Designing a minibinder against a Streptomyces tRNA adenosine deaminase

The target is a tRNA adenosine deaminase from an unclassified Streptomyces.

Target sequence: MYFAALLTLTEDGWVASDTELDDVETLADLTDLARDASPDADTVLVFIEQEDAWFGIVRVEGEDDPRIYVSDGAAAARSSYGEILTRELLGDDPSDAPDLDALDLDGTEDGEPDDETEEDTETGAVPAAPLGDRRILDDLGLAEKELLDLDTDVLSEIAEALGAAEVLEAVR

Starting binder sequence: SSSSFFSFFYGFDSEAFKPFKKLVRKVLKLLKKKGLKKLLRALRRYARRAYYRYYYYGDEGKLKKAYKYFKKVYKKVKKLP

Predicted starting complex, target first:
């Protein structure tokens, strides 16, 4: 069982909504969900908490790459939505490096892709430790040390630090 | 932004990582200057994943592969008008 919420920082302050992740299979799906909630390119925070075992934050701002924090990588990796985040952070896909020859940048054709031998398998267990961007909320009022020290009632403590506690209470 | 991207490199300064970090910064700055947004986004992600695999798993091979790739990108993009 999971809980997910969107917090959008607008000119008038935070706006909250609950959300369902039923159609989310990839990080791209998750970021599209966040971007659809904020067509004005506001900052959107996606909070995910599963089984009281882990929480995750995905921060989406316009067309920028999403920023990701996961409180416990091993716990997240054992869950459906947590795996999406841990795979994004620790994955190793051949397609990560664009094919420079297909980009048609110039007439210098030096190297072909050398990643033909790479397998898409994990090289080790996912750490039982925080993963990702520990400063994901630093500019919003929750410093790295405070984020790492969160233990119980995490979403409520985050919302209080951001000044979003009342808005979040209305949707829970 | 490019400054928020480099924040997670903070505090990790192994001899193998320093040349990679410097090259990535140089390449991403050039891509931004030339307005190559799609490539910039893809290479930020590639560098981040190579870093995390090195940091959490010690995957020096992936880091070296990424370094060679970024050198190729730099040579090609620098020649653009």
């Amino acid at each position: 069982m999971y809980f997910a919420a969107l917090l959008t920082l607008t000119e008038d302050g935070w706006v909250a909504s609950d959300t369902e992740l039923d159609d989310v299979e990839t990080l791209a799906d998750l970021t599209d969900l966040a971007r659809d909630a904020s067509p004005d390119a506001d900052t959107v925070l996606v909070f995910i908490e599963q089984e009281d075992a882990w929480f995750g934050i995905v921060r989406v701002e316009g067309e920028d790459d999403p920023r990701i924090y996961v409180s416990d990588g091993a716990a997240a990796a054992r869950s459906s939505y947590g795996e999406i985040l841990t795979r994004e952070l620790l994955g190793d896909d051949p397609s990560d490096a664009p094919d420079l020859d297909a980009l048609d940048l110039d007439g210098t054709e030096d190297g072909e892709p050398d990643d033909e031998t790479e397998e898409d398998t994990e090289t080790g267990a996912v750490p039982a430790a925080p993963l990702g961007d520990r400063r994901i909320l630093d500019d919003l009022g929750l410093a790295e040390k405070e984020l790492l020290d969160l233990d119980t009632d995490v979403l409520s403590e985050i919302a209080e630090a951001l000044g979003a506690a009342e808005v979040l209470e209305a949707v829970r | 932004s490019s400054s928020s991207f480099f924040s997670f490199f903070y505090g990790f300064d192994s001899e193998a990582f320093k040349p990679f970090k410097k090259l990535v910064r140089k390449v991403l700055k050039l891509l931004k200057k030339k307005g190559l947004k799609k490539l910039l986004r893809a290479l930020r992600r590639y560098a981040r994943r190579a870093y995390y695999r090195y940091y959490y798993y010690g995957d020096e091979g992936k880091l070296k592969k990424a370094y060679k790739y970024f050198k190729k990108v730099y040579k090609k993009v620098k020649k653009l008008p």

All structures were computed, as was every judgment that an edit strengthened, weakened or preserved binding; nothing was measured.

Design 1. Consider tyrosine in place of the binder's Arg25, which greatly improved predicted binding. Neither side chain, in helix 2, kept steady contact with the target. Elsewhere, binder Ser7 gained a hydrogen bond to target Arg67, while binder Arg41 and Arg53 lost salt bridges to target Asp65 and Asp92. These mixed shifts did not explain the gain. The edit was carried forward.

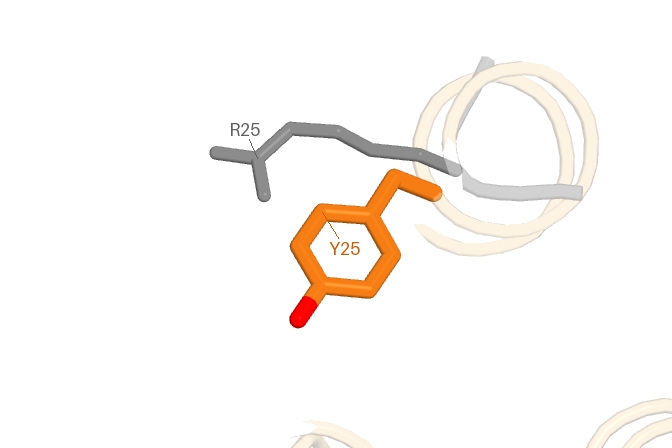
Tyrosine in place of binder Arg25, with the old side chain gray and the new one orange; target residues, blue in these close-ups, are too distant to appear here. Only one of the repeated predictions is pictured each time, with dashes for its possible hydrogen bonds; only those that persist from model to model count as bonds in the text.

Design 2. Next came serine in place of Phe12 and glutamate in place of Arg49. The verdict was a large predicted loss, with no reliable bound arrangement. Phe12, in a loop, had made no lasting target contact. Arg49, in helix 3, had formed salt bridges with target Glu88 and Asp96 and hydrogen-bonded to the backbone of target Arg87 and Glu88. A negative charge among those acids was the likelier culprit, though the edits were not separated. Both were discarded.

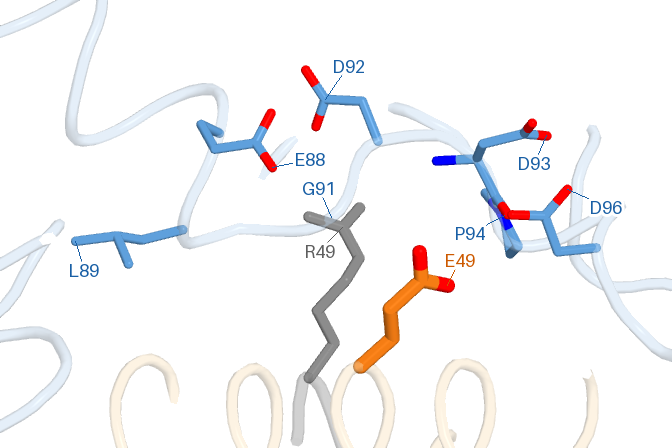
Glutamate in place of binder Arg49, with target residues including Glu88, Asp92 and Asp96.

Design 3. With tryptophan in place of Tyr56, the binder was predicted to perform worse than the best design so far. This helix 3 tyrosine had rested against target Leu90, Pro127 and Leu131 and hydrogen-bonded to the backbone of target Pro130 and Gly132. Tryptophan kept the nonpolar contacts and reached target Ala129, but lost the hydrogen bonding. The site seemed to suit a ring tipped with a hydroxyl better than a larger ring, and tyrosine stayed.

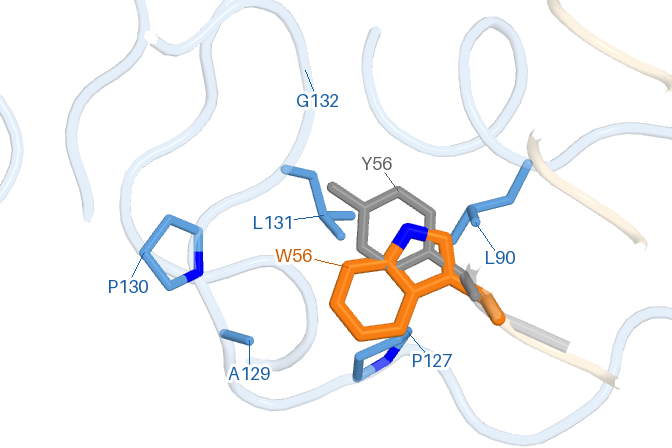
Tryptophan in place of binder Tyr56, with target Leu90, Pro127 and Ala129 through Gly132.

Design 4. Were the binder to take valine in place of Arg48, the expected result would be a large loss of binding. From helix 3, Arg48 had made salt bridges to target Asp65 and Glu88. Short, uncharged valine could offer neither the reach nor the charge, which probably explained why the model could not place this binder with confidence. The edit was dropped.

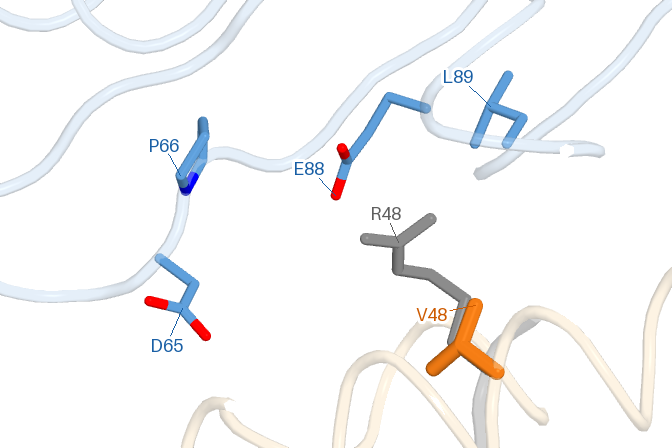
Valine in place of binder Arg48, with target Asp65, Pro66, Glu88 and Leu89.

Design 5. Consider arginine in place of Tyr56 together with glutamate in place of Lys76, which sharply worsened predicted binding and left the complex uncertain. Arginine removed the ring that had fitted among target Leu90, Pro127 and Leu131. Lys76, in helix 4, had lain against target Leu100 and Leu105, and glutamate brought a shorter chain and a negative charge to an acid-rich target. Either edit could have done the damage, and neither was kept.

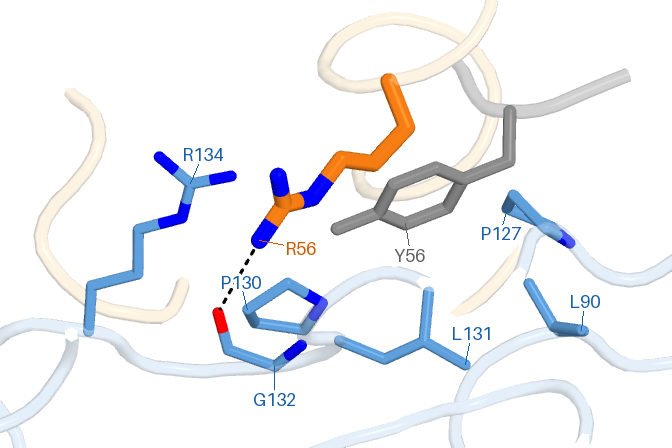
Arginine in place of binder Tyr56, with target residues including Leu90, Pro127, Leu131 and Arg134.

Design 6. This design carried isoleucine in place of Arg48 and lysine in place of Arg49. The verdict was a large predicted loss, without a dependable binding geometry. Between them, the arginines had paired with target Asp65, Glu88 and Asp96. Isoleucine could form no salt bridge, and lysine, though positive, lacked arginine's broad hydrogen-bonding group. Given design 4, losing Arg48 might alone have been enough, so this said little about lysine. Both arginines stayed.

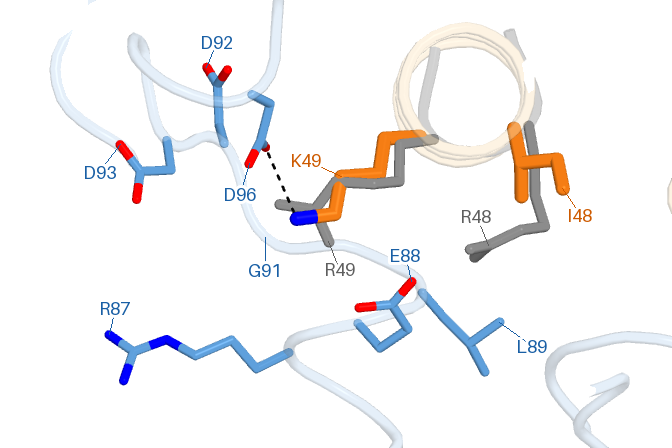
Isoleucine in place of binder Arg48 and lysine in place of Arg49, with target residues including Arg87, Glu88 and Asp96.

Design 7. With phenylalanine in place of Arg48, the binder was predicted to perform far worse than the best design so far, and no convincing complex emerged. A large ring thus failed to rescue the position that valine had left underfilled. Every replacement tried here was nonpolar, suggesting that target Asp65 and Glu88 called for a charged partner and that bulk could not substitute. Arg48 was retained.

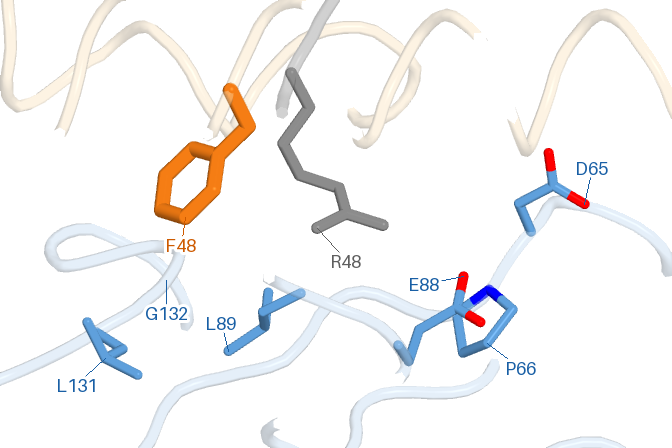
Phenylalanine in place of binder Arg48, with target residues including Asp65, Glu88, Leu89 and Leu131.

Design 8. Were the binder to take glutamate in place of Phe12 and proline in place of Glu15, the expected result would be better binding. Neither loop position touched the target steadily before or after, so contacts did not account for the gain. Proline restricts backbone motion and might have steadied the loop, but neither edit could be credited alone. Both joined Tyr25 in the best design so far.

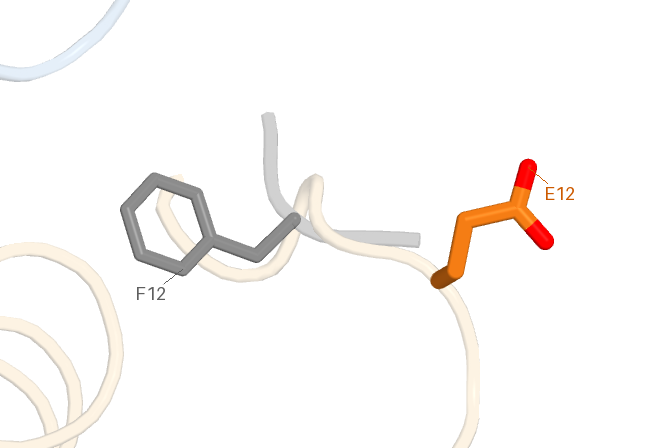
Glutamate in place of binder Phe12, with the old binder laid onto the new pose and no target residue near enough to draw.

Design 9. Consider arginine in place of Tyr46 with lysine in place of Arg49, which greatly weakened predicted binding. Tyr46, in helix 3, had leaned on target Asp96 and Ala97, whereas arginine only grazed Ala97. Lys49 still touched target Glu88, but without the salt bridges and backbone hydrogen bonds of Arg49. The edits' shares of the loss were unknown, yet extra positive charge had evidently not been enough; shape probably mattered too. Both were set aside.

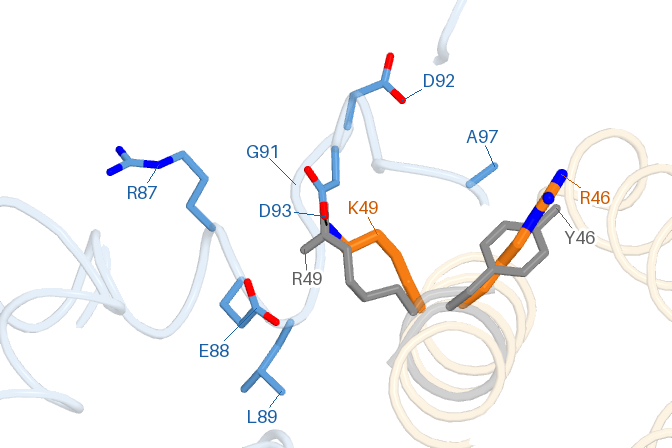
Arginine in place of binder Tyr46 and lysine in place of Arg49, with target residues including Glu88, Asp92 and Ala97.

Design 10. The sole edit was leucine in place of Lys62. The verdict was a large predicted loss. Lys62, in helix 4, had lain against Asp92 in a target loop and formed a salt bridge with it, while leucine found no steady partner. Binder Tyr56 also lost its contacts with target Leu90 and Gly132, hinting that the charge pair helped seat other parts of the interface. Lysine stayed.

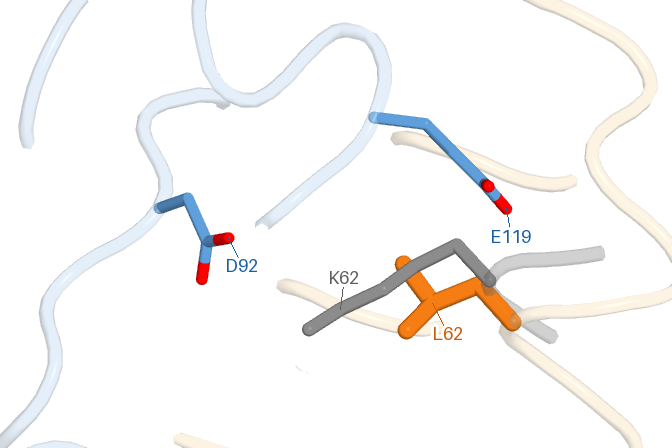
Leucine in place of binder Lys62, with target Asp92 and Glu119.

Design 11. With asparagine in place of Arg45 and methionine in place of Arg49, the binder was predicted to perform far worse than the best design so far, and its placement was unresolved. The arginines, a turn apart on helix 3, had each paired with target Glu88 and Asp96. Asparagine offered polarity and methionine length, but neither offered charge, a plausible reason for their joint loss. The pair was discarded.

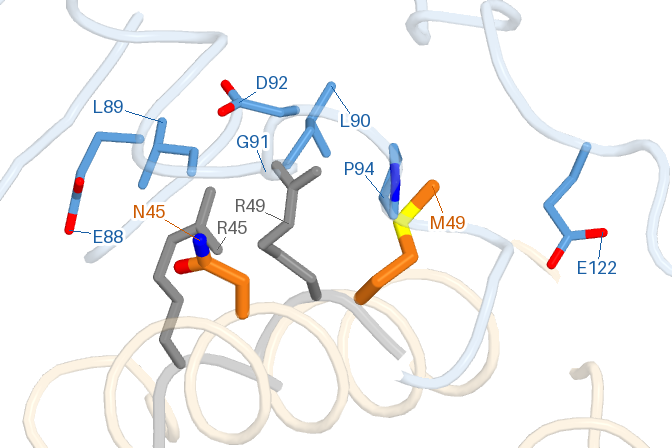
Asparagine in place of binder Arg45 and methionine in place of Arg49, with target residues including Glu88, Gly91 and Asp92.

Design 12. Were the binder to take asparagine in place of Arg44 and glutamine in place of Lys62, the expected result would be much weaker binding. Arg44, in helix 3, had paired with target Asp65, although it lay near the like charge of target Arg67; asparagine made no lasting contact. Gln62 gave up target Asp92 and merely brushed Pro94. This fitted a need for positive charge at binder position 62, though the other edit clouded the inference. Neither was adopted.

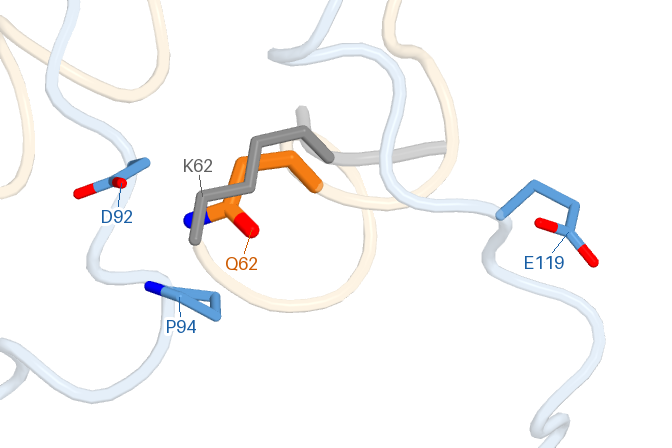
Glutamine in place of binder Lys62, with target Asp92, Pro94 and Glu119.

Design 13. Consider lysine in place of Gly58 with leucine in place of Lys62, which lowered predicted binding steeply. Loop position 58 had no steady target contact with either residue. Leu62 now settled against target Pro94, but the salt bridge to target Asp92 was again absent. Apparently neither a nonpolar contact nor a lysine added nearby could replace it. Both edits were dropped.

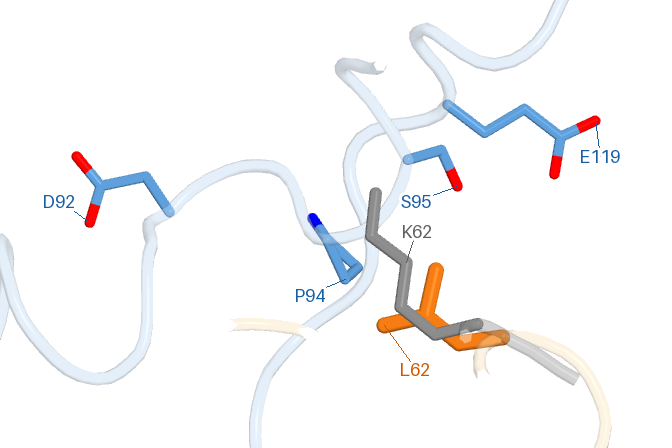
Leucine in place of binder Lys62, with target Asp92, Pro94, Ser95 and Glu119.

Design 14. This design had arginine in place of Lys18 and isoleucine in place of Leu28. The verdict was a predicted gain. Both were conservative edits in helix 2, with no steady target contact before or after, and the interface offered no explanation. Binder Tyr56 even lost its hydrogen bond to target Gly132, so that bond appeared dispensable. The edits were carried forward together.

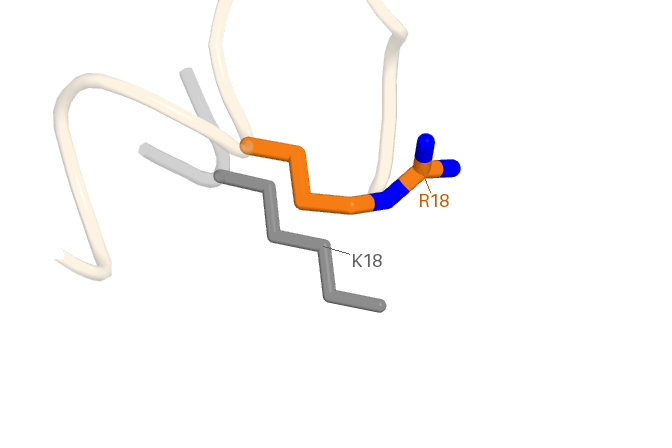
Arginine in place of binder Lys18, with no target residue close enough to be drawn.

Design 15. With leucine in place of Arg45, the binder was predicted to perform far worse than the best design so far. Arg45 had rested on target Asp65 and made salt bridges to target Glu88 and Asp96. Leucine scarcely reached Glu88, and neighboring binder Arg44 lost its salt bridge to Asp65. Unlike design 11, this isolated position 45, suggesting that it needed a long, positive side chain. Arginine stayed.

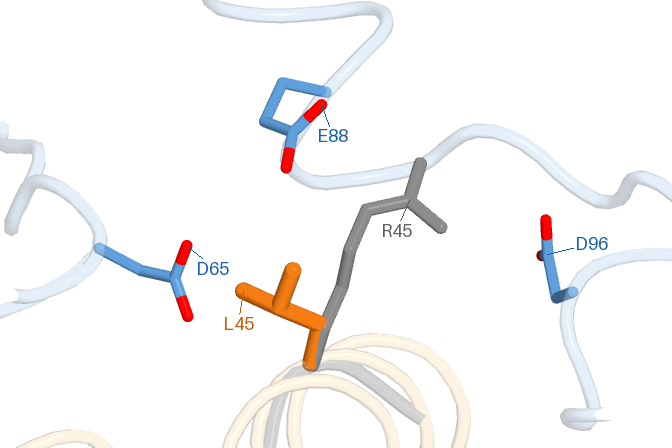
Leucine in place of binder Arg45, with target Asp65, Glu88 and Asp96.

Design 14 was the best overall, with a confidently modelled interface and far better predicted binding than the start. It carried Glu12, Pro15, Arg18, Tyr25 and Ile28, none in steady contact with the target.

Final binder sequence: SSSSFFSFFYGEDSPAFRPFKKLVYKVIKLLKKKGLKKLLRALRRYARRAYYRYYYYGDEGKLKKAYKYFKKVYKKVKKLP

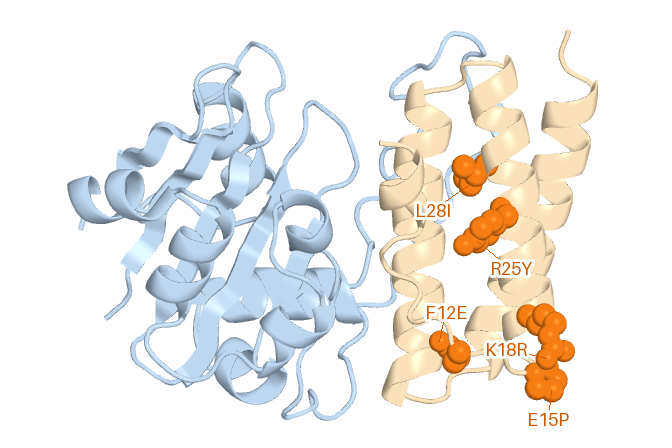
The final complex, with the target pale blue, the binder pale orange and side chains that differ from the start as orange spheres.

For this target, the predictions favored long, positive side chains facing its acids: binder Arg45 at Glu88 and Asp96, Arg48 at Asp65 and Glu88, and Lys62 at Asp92. Single edits supported each. Binder Arg49, engaging target Glu88, Asp96 and nearby backbone, also looked important, although it was never edited alone.

Beside target Leu90, Pro127 and Leu131, the predictions favored tyrosine at binder position 56. Binder Tyr46, Tyr52, Tyr57 and Tyr69 supplied further ring contacts, and Leu39, Leu43, Val73 and Leu80 covered the target's nonpolar stretch of Pro98, Leu100, Leu103 and Leu105, though none was tested individually.

The predictions argued against removing the charge at binder positions 45, 48 and 62, enlarging the ring at 56, or assuming that lysine could stand in for Arg49. They favored preserving this binding face and exploring the binder's early loop and helix 2, where all the predicted gains arose.